Student: How does a small helical protein grip a beta-sheet face where greasy leucines lie among charged and polar side chains?

Tutor: It has to cover the exposed hydrocarbon while leaving the polar groups with partners or access to water. Our target is an RHS repeat domain-containing protein from Pseudomonas. Every structure and binding outcome we discuss is computed, not measured.

Student: The target sequence is: NCEKQPAHGFLPYEYDQQNRLTAEHQGWGTLRYGYDACGQLQKLRLPDNNRVVFNHAKGGHLATAELNGETLTSHLFKSGQEHQRQQGQLLSHYHYDDQQRLHAHAVTQQDHYLYQRQYDYDKSSNLTRLLDTRKGEHHYHYDPLNRLTRADHSQDLQERFGHDPAGNLLMQNRPGPDIVAGNRLLMQGDYHYDYDAFGNLIRERRGKGHQLVTEYRYDCQH

The starting 65-residue minibinder is: MKYSPELKASILQVAIILVTDDYPVSKEELREKLEEIYEELGGEYSPAEVIKILLTEAELELEEQ

The predicted pose of the binder on its target:
């Protein structure tokens, strides 16, 4: 729900009285969005009488997504945290530490492990180490204001990050404009950095399957 | 298989909505990968089967980056 569009001009988007997106008109066609009473995305109408339904548990988290009654994904939550997710033939297993931070994520297919990641944190809950069976070991360093300043990757690759007095990320030792789009670090390794419409860093996401639904649930929680 | 451009684009969008941030690429890069996977599919698949394949193969292909 990060799209900002006015309701004027050539109207590629339609909104309801609560200002939620209800239709998206693209050159290829139209998607129509339906919401439950809590404001969460509940259904999508696709071309040729195809319909996606998002089923939410009582805690508000996504439990399944279905197309025409056939399950596309399923999500198992315990105490508000996702512990298992089925996507196609892949099964993700999530494990959390005593402070409820993601500690491990393993992916299996037909009961065989394909890869896994382990996450370690400092006392301020900054990610300091990512051990990935596919991409190796990564170490992250922070200044006293908990802002990322350096990333050390396997094979002696190193990235450095600076910040201006307002706290905006400054990219250093980095060729290529896509990494500095809008003075933001959008993604590095398996970390995703979320920004609000004003450019403020609002969250670092770490493989939570509830992430897509969580962003919609933020609206519901307000 | 040969879906209308409208249905194809809709299928890709649903897959993007269902993908988690465990993927190490931007949403634009993910869309490009999903389209590549879609274009390489042979045989006849229902829309649900296509989406499940997209979710599976996107995760597997991104593992090699």
């Amino acid at each position: 729900n990060c799209e900002k569009q006015p309701a004027h001009g050539f109207l590629p988007y339609e909104y309801d009285q609560q200002n939620r997106l209800t239709a998206e008109h693209q050159g290829w066609g139209t998607l129509r969005y339906g919401y439950d009473a809590c404001g969460q995305l509940q259904k999508l109408r696709l071309p040729d009488n195809n319909r996606v339904v998002f089923n939410h548990a009582k805690g508000g988290h996504l439990a399944t997504a279905e197309l025409n009654g056939e399950t596309l994904t399923s999500h198992l939550f315990k105490s508000g945290q996702e512990h298992q997710r089925q996507q196609g033939q892949l099964l993700s297993h999530y494990h959390y530490d005593d402070q409820q931070r993601l500690h491990a994520h393993a992916v299996t297919q037909q009961d065989h492990y394909l890869y896994q990641r382990q996450y370690d944190y400092d006392k301020s809950s900054n990610l300091t180490r990512l051990l990935d069976t596919r991409k190796g070991e990564h170490h992250y360093h922070y200044d006293p204001l908990n802002r990322l300043t350096r990333a050390d990757h396997s094979q002696d690759l190193q990235e450095r990050f600076g910040h201006d007095p307002a706290g905006n990320l400054l990219m250093q030792n980095r060729p290529g404009p896509d990494i500095v789009a809008g003075n933001r670090l959008l993604m590095q390794g398996d970390y995703h950095y979320d920004y609000d419409a004003f450019g403020n860093l609002i969250r670092e996401r770490r493989g939570k399957g509830h992430q897509l639904v969580t962003e919609y649930r933020y609206d519901c929680q307000h | 298989m040969k879906y209308s451009p409208e249905l194809k684009a809709s299928i890709l969008q649903v897959a993007i909505i269902l993908v988690t941030d465990d993927y190490p690429v931007s949403k634009e890069e993910l869309r490009e990968k999903l389209e590549e996977i879609y274009e390489e599919l042979g045989g006849e698949y229902s829309p649900a089967e296509v989406i499940k394949i997209l979710l599976t193969e996107a995760e597997l292909e991104l593992e090699e980056q």

Where do they meet?

Tutor: Binder helix 1 runs from the target's Trp28 across Leu46 and Val52 to Arg85. Helix 3 crosses the target's Glu70, Leu72 and Leu90 and reaches Arg134. Each mutant is compared with the working design, the best so far.

Student: In helix 1, binder Val14 rests on the target's Leu46 and Val52. Would V14F make the binder better?

Tutor: Probably not; it looks worse. The ring reaches target Leu44, Val52, Phe54 and Leu72, but leaves Leu46, and the binder shifts, taking its Gln13 off target Leu31. The extra bulk may be hard to fit.

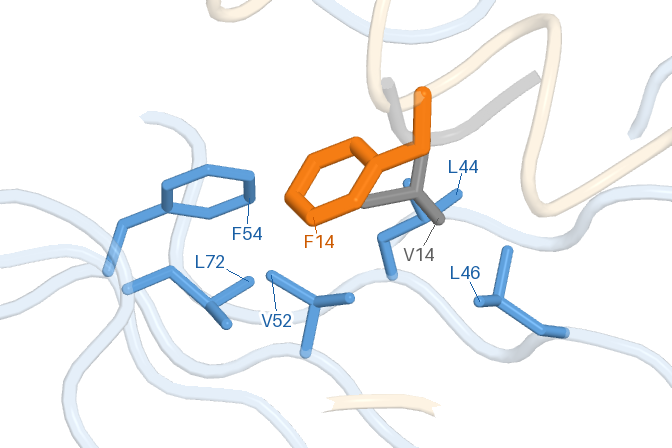
V14F beside target Leu44, Leu46, Val52, Phe54 and Leu72, with the old side chain gray, the new one orange and target residues blue. These views use one predicted model apiece and draw its polar contacts as dashes; the discussion ignores those that don't recur across predictions.

Student: Consider L62E with E63D, in helix 3. Binder Leu62 grazes target Lys135, and binder Glu63 forms a salt bridge with target Arg134. Do the swaps raise, lower or preserve binding?

Tutor: They are predicted to lower it sharply, and no reliable bound structure emerges. Aspartate has less reach than glutamate and favors helices less, but either swap could be responsible.

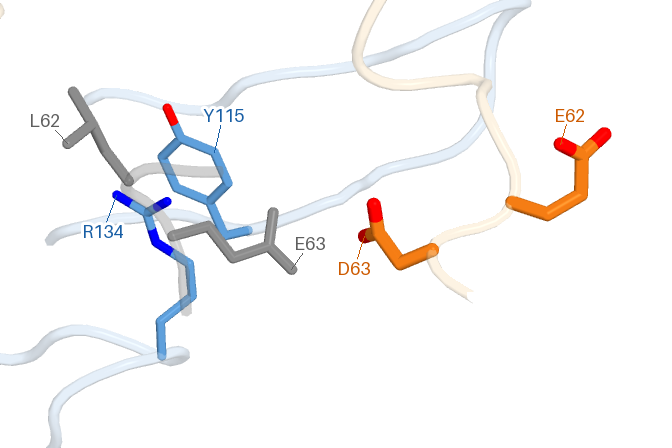
L62E and E63D, laid onto the earlier design's pose, near target Tyr115 and Arg134.

Student: Binder Glu6 touches target Trp28 and Pro47, and binder Ala48 touches target Leu67 and Glu70. Characterise the effect of E6V with A48E.

Tutor: Unfavourable: predicted binding suffers. Val6 gives up Trp28. Glu48 keeps the alanine's partners and hydrogen-bonds to target Asn68, but the pose moves and binder Glu63 loses its salt bridge. Uncovering the tryptophan or placing an acid beside Glu70 might each cost something.

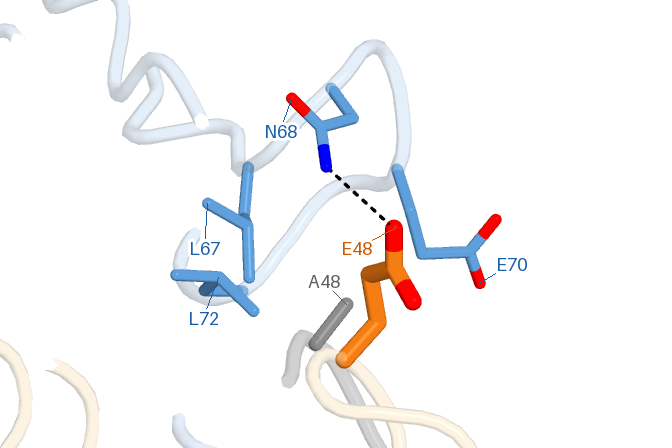
A48E with target Leu67, Asn68, Glu70 and Leu72.

Student: Binder Lys52, in helix 3, pairs with target Glu70 and lies across Leu72 and Gly88. Is K52Y expected to keep, gain or lose binding?

Tutor: It is likely to lose a great deal, with no dependable docking left. Lysine offers a flexible hydrocarbon stem and a positive tip, which seems to suit a leucine beside a glutamate. Tyrosine is bulkier and lacks the charge.

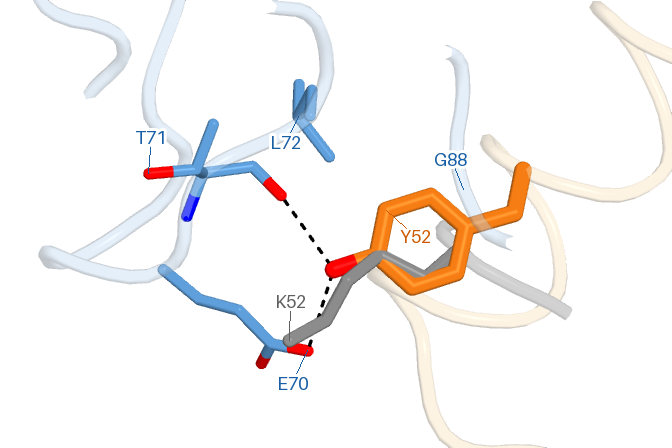
K52Y with target Glu70, Thr71, Leu72 and Gly88.

Student: In the same helix, binder Leu55 leans on target Gln87, and binder Leu60 on target Leu90. Is L55M with L60R predicted to be the better binder?

Tutor: No, it is predicted to be much worse. Met55 keeps Gln87 and adds target Thr73, but Arg60 finds no lasting partner and the binder shifts. A positive charge may be unwelcome near target Arg117 and Arg134, though the methionine could also contribute.

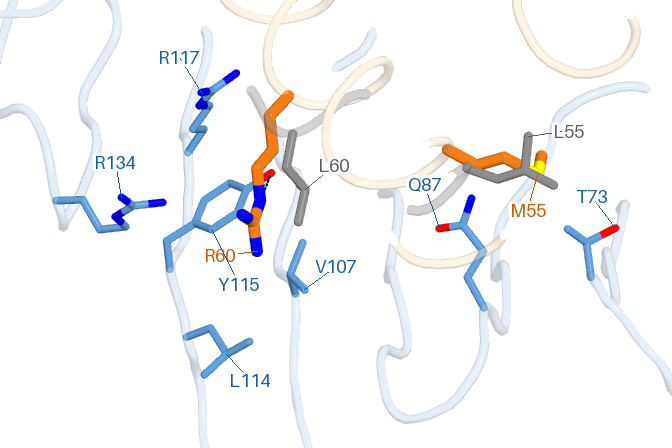
L55M and L60R, with the old binder laid onto the new pose, near target Thr73, Gln87, Tyr115, Arg117 and Arg134.

Student: Early in helix 3, binder Pro47 brushes target Asn50 and Leu67, and binder Ile51 meets target Leu72. Would P47I with I51V improve things?

Tutor: Probably not; binding looks about unchanged, so the working design stays. Ile47 settles against Leu67 and Val51 still reaches Leu72. Both swaps keep hydrocarbon against leucine, which may explain the tolerance.

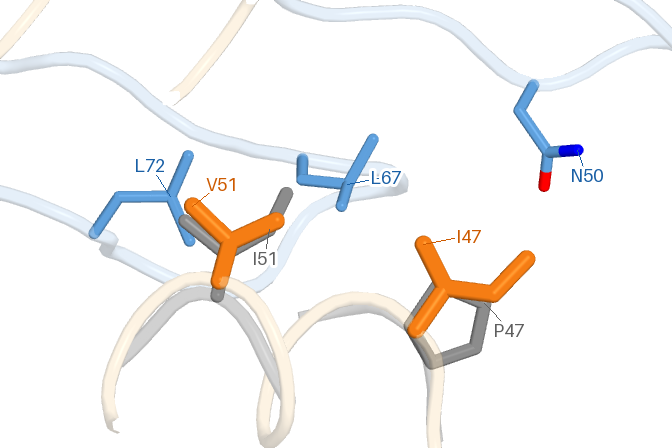
P47I and I51V with target Asn50, Leu67 and Leu72.

Student: Consider L18M with K52R. Binder Leu18, in helix 1, covers target Ala65, Leu72 and Thr73, and binder Lys52 has its bridge to Glu70. What happens to binding?

Tutor: The prediction is that it drops. Met18 keeps the same neighbors. Arg52 still touches Leu72, but hydrogen-bonds to the backbone of target Thr71 in place of the salt bridge. The pose shifts and helix 3 loses contacts with target Gln87 and Gln89. Positive charge alone apparently does not secure the bridge, although the two swaps cannot be separated.

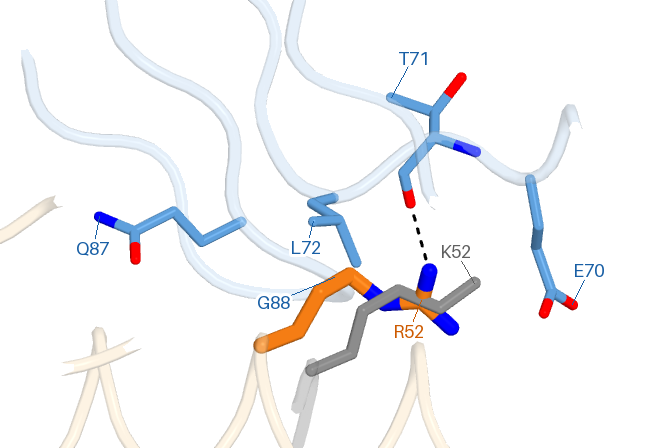
K52R with target Glu70, Thr71, Leu72, Gln87 and Gly88.

Student: What is the effect of P47G, given the binder proline's light touch on target Asn50 and Leu67?

Tutor: Strongly unfavourable in the prediction, with no trustworthy complex. Such faint contacts hardly explain that. Proline restrains the backbone and glycine frees it, so the start of helix 3 may loosen.

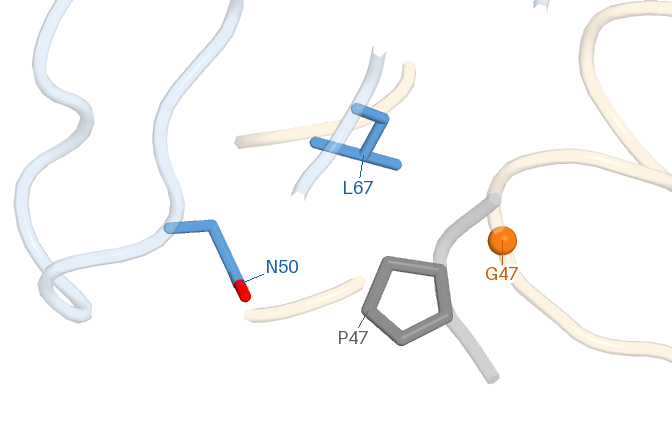
P47G with target Asn50 and Leu67.

Student: Binder Leu18 sits on target Ala65, Leu72 and Thr73. Should L18Y keep, gain or lose binding?

Tutor: It is likely to lose heavily, and the binder cannot be placed with confidence. The space probably suits an aliphatic side chain better than a long, rigid ring with a hydroxyl to satisfy.

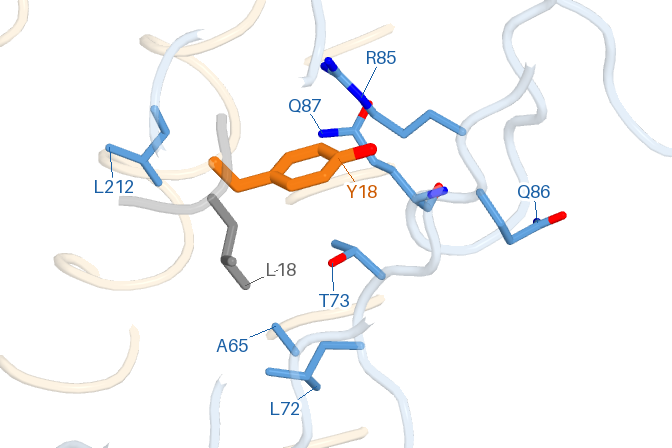
L18Y, laid onto the earlier design's pose, near target Ala65, Leu72, Thr73, Arg85 and Gln87.

Student: In helix 3, binder Thr56 hydrogen-bonds to the backbone of target Gln89, and binder Glu59 to target Tyr115. Both touch target Leu90. Is T56S with E59Q predicted to be better?

Tutor: Yes, predicted better, and it becomes the working design. Ser56 keeps the threonine's contacts. Gln59 stays on Leu90 and bonds to target Gln87 and Ser92, plausibly because an amide both donates and accepts hydrogen bonds. As the pose adjusts, binder Leu60 gains Tyr115 and a backbone bond to target Arg134, while binder Glu63 trades its salt bridge for a bond to Tyr115. The credit belongs to the pair.

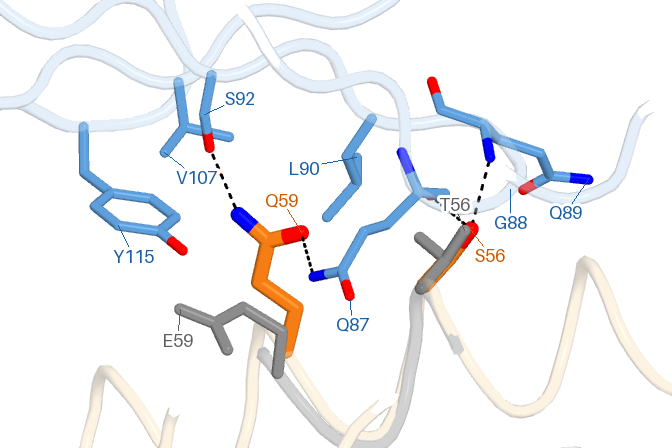
T56S and E59Q, with the old binder laid onto the new pose, near target Gln87, Gln89, Leu90, Ser92 and Tyr115.

Student: Binder Glu6 still touches target Trp28 and Pro47, and binder Lys52 still pairs with target Glu70. Would E6Q with K52L help?

Tutor: Probably not; it looks far worse. Gln6 stays on Trp28 and bonds to its backbone, but leaves Pro47. Leu52 retains target Leu72 and Gly88 without the bridge, and the binder shifts. Losing that charge pair is a plausible cause, consistent with the other swaps at 52, though E6Q may share the blame.

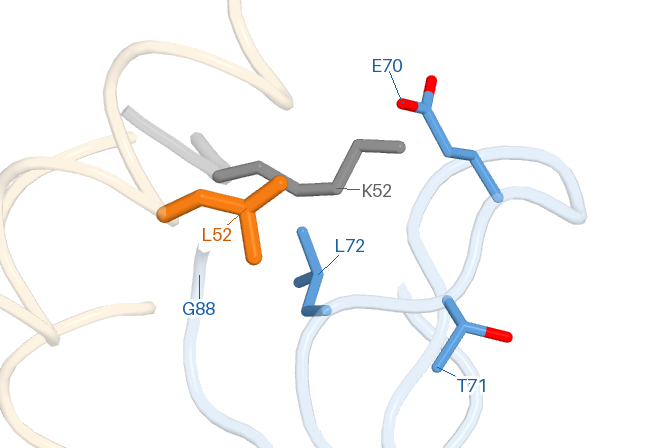
K52L with target Glu70, Thr71, Leu72 and Gly88.

Student: Consider P47M, replacing the binder proline that skims target Asn50 and Leu67. Does binding rise, fall or hold?

Tutor: It is predicted to fall. Methionine engages both more fully, but binder Ala48 leaves Leu67, binder Gln59 loses its bond to target Gln87, and binder Glu6 comes close to the like-charged target Asp48. The local gain seems to be outweighed elsewhere.

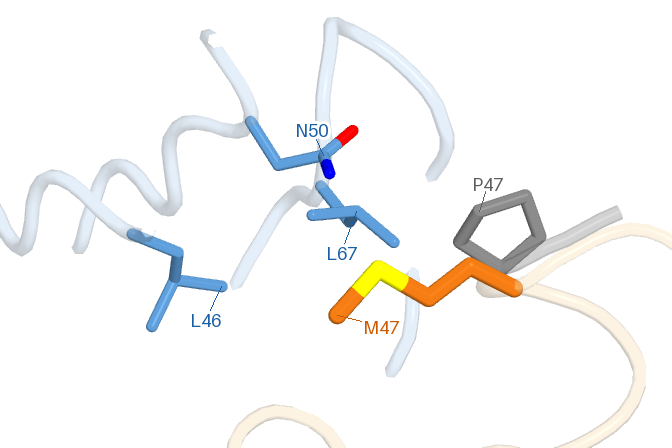
P47M with target Leu46, Asn50 and Leu67.

Student: Binder Ile17, in helix 1, contacts target Phe54, and the binder's terminal Gln65 just reaches target Lys135. Characterise I17V with Q65W.

Tutor: Unfavourable: modelled binding suffers. Val17 keeps Phe54, while Trp65 makes a backbone hydrogen bond to Lys135 and lies against target Gln211 and Val213. Binder Gln59 again loses Gln87. That might matter, but the contacts give no clear explanation.

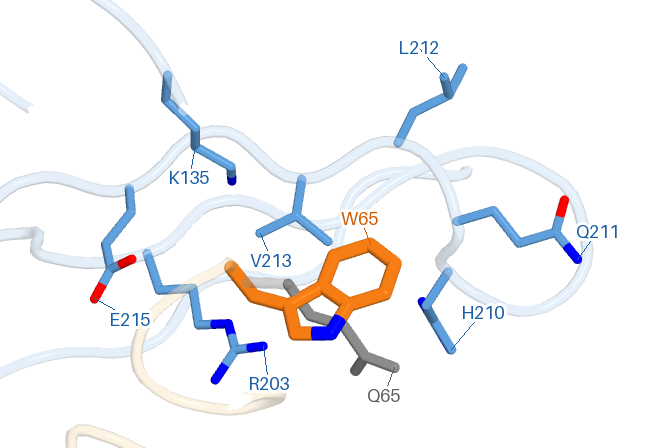
Q65W with target Lys135, Gln211, Val213 and Glu215.

Student: Binder Asp22, in helix 1, forms a salt bridge with target Arg85. Is D22Q expected to keep, gain or lose binding?

Tutor: It is likely to gain, and joins T56S and E59Q in the working design. Gln22 hydrogen-bonds to Arg85 and lies against both it and target His75. Binder Leu18 picks up target Phe54, although binder Lys52 slips off target Leu72. The longer, neutral side chain probably covers more surface and is cheaper to pull from water.

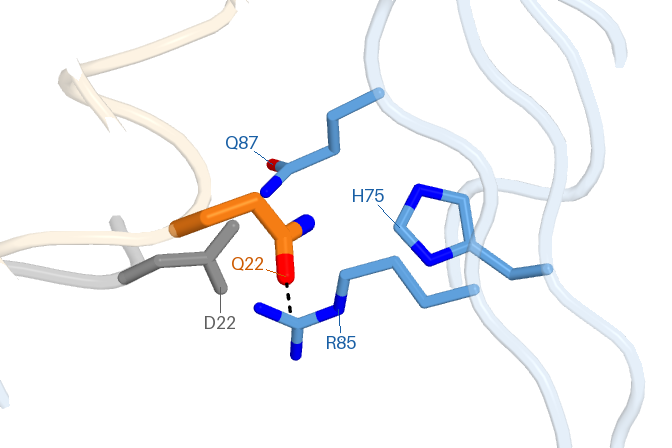
D22Q with target His75, Arg85 and Gln87.

Student: Binder Pro47 now only grazes target Leu67. Binder Leu60 touches target Leu90 and Tyr115, with a backbone bond to Arg134. Is P47M with L60I predicted to be better?

Tutor: No, predicted comparable, so neither swap is kept. Met47 contacts target Asn50 and Leu67, while Ile60 keeps Leu90 and the backbone bond but loses Tyr115. P47M alone looked worse earlier, but the background has also changed, so we cannot say that L60I compensates.

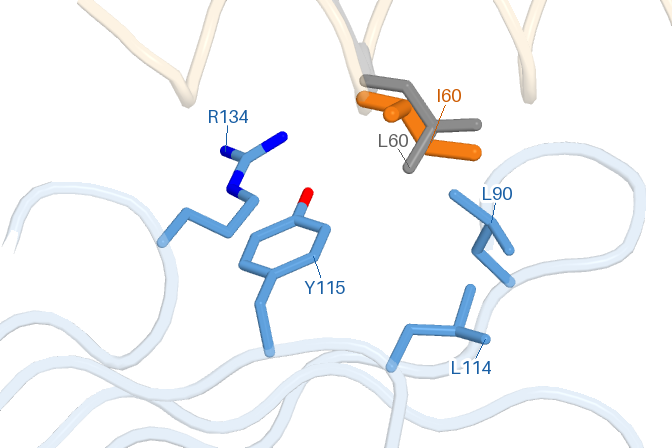
L60I with target Leu90, Leu114, Tyr115 and Arg134.

Student: Which design comes out best overall?

Tutor: The one carrying D22Q, T56S and E59Q. It is predicted to bind far better than the start, with a confidently modelled interface.

Its sequence is: MKYSPELKASILQVAIILVTDQYPVSKEELREKLEEIYEELGGEYSPAEVIKILLSEAQLELEEQ

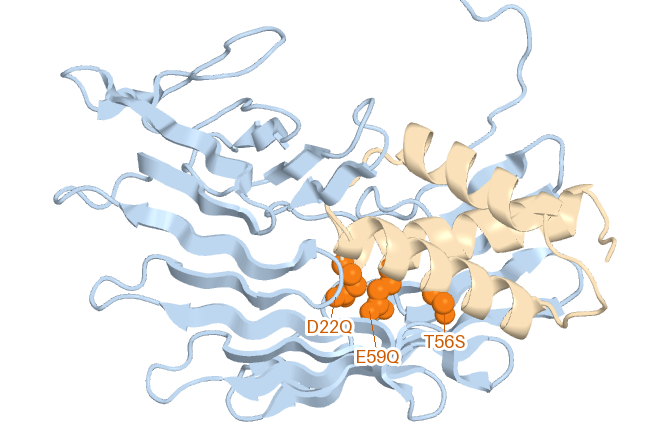
The final complex, with the target pale blue, the binder pale orange and the side chains that differ from the start as orange spheres.

Student: So what does this target want from a binder?

Tutor: The predictions favor medium-sized aliphatic side chains at binder positions 14, 17, 18, 51 and 55, over the target patch formed by Leu46, Val52, Phe54 and Leu72, and another at 60 against target Leu90. They favor lysine at 52, paired with target Glu70.

Along the polar edge, they favor glutamine at binder position 22 for target His75 and Arg85, and serine at 56 together with glutamine at 59 for the target's Gln89 backbone, Gln87 and Ser92. At the ends, binder Glu6 covers target Trp28 and binder Glu63 bonds to target Tyr115, though neither is changed on its own.

They disfavor the aromatic rings tried at binder positions 14, 18 and 52, glycine at 47 and, less certainly, arginine at 60. Extra contacts at one position need not improve predicted binding when the rest of the interface loses its fit.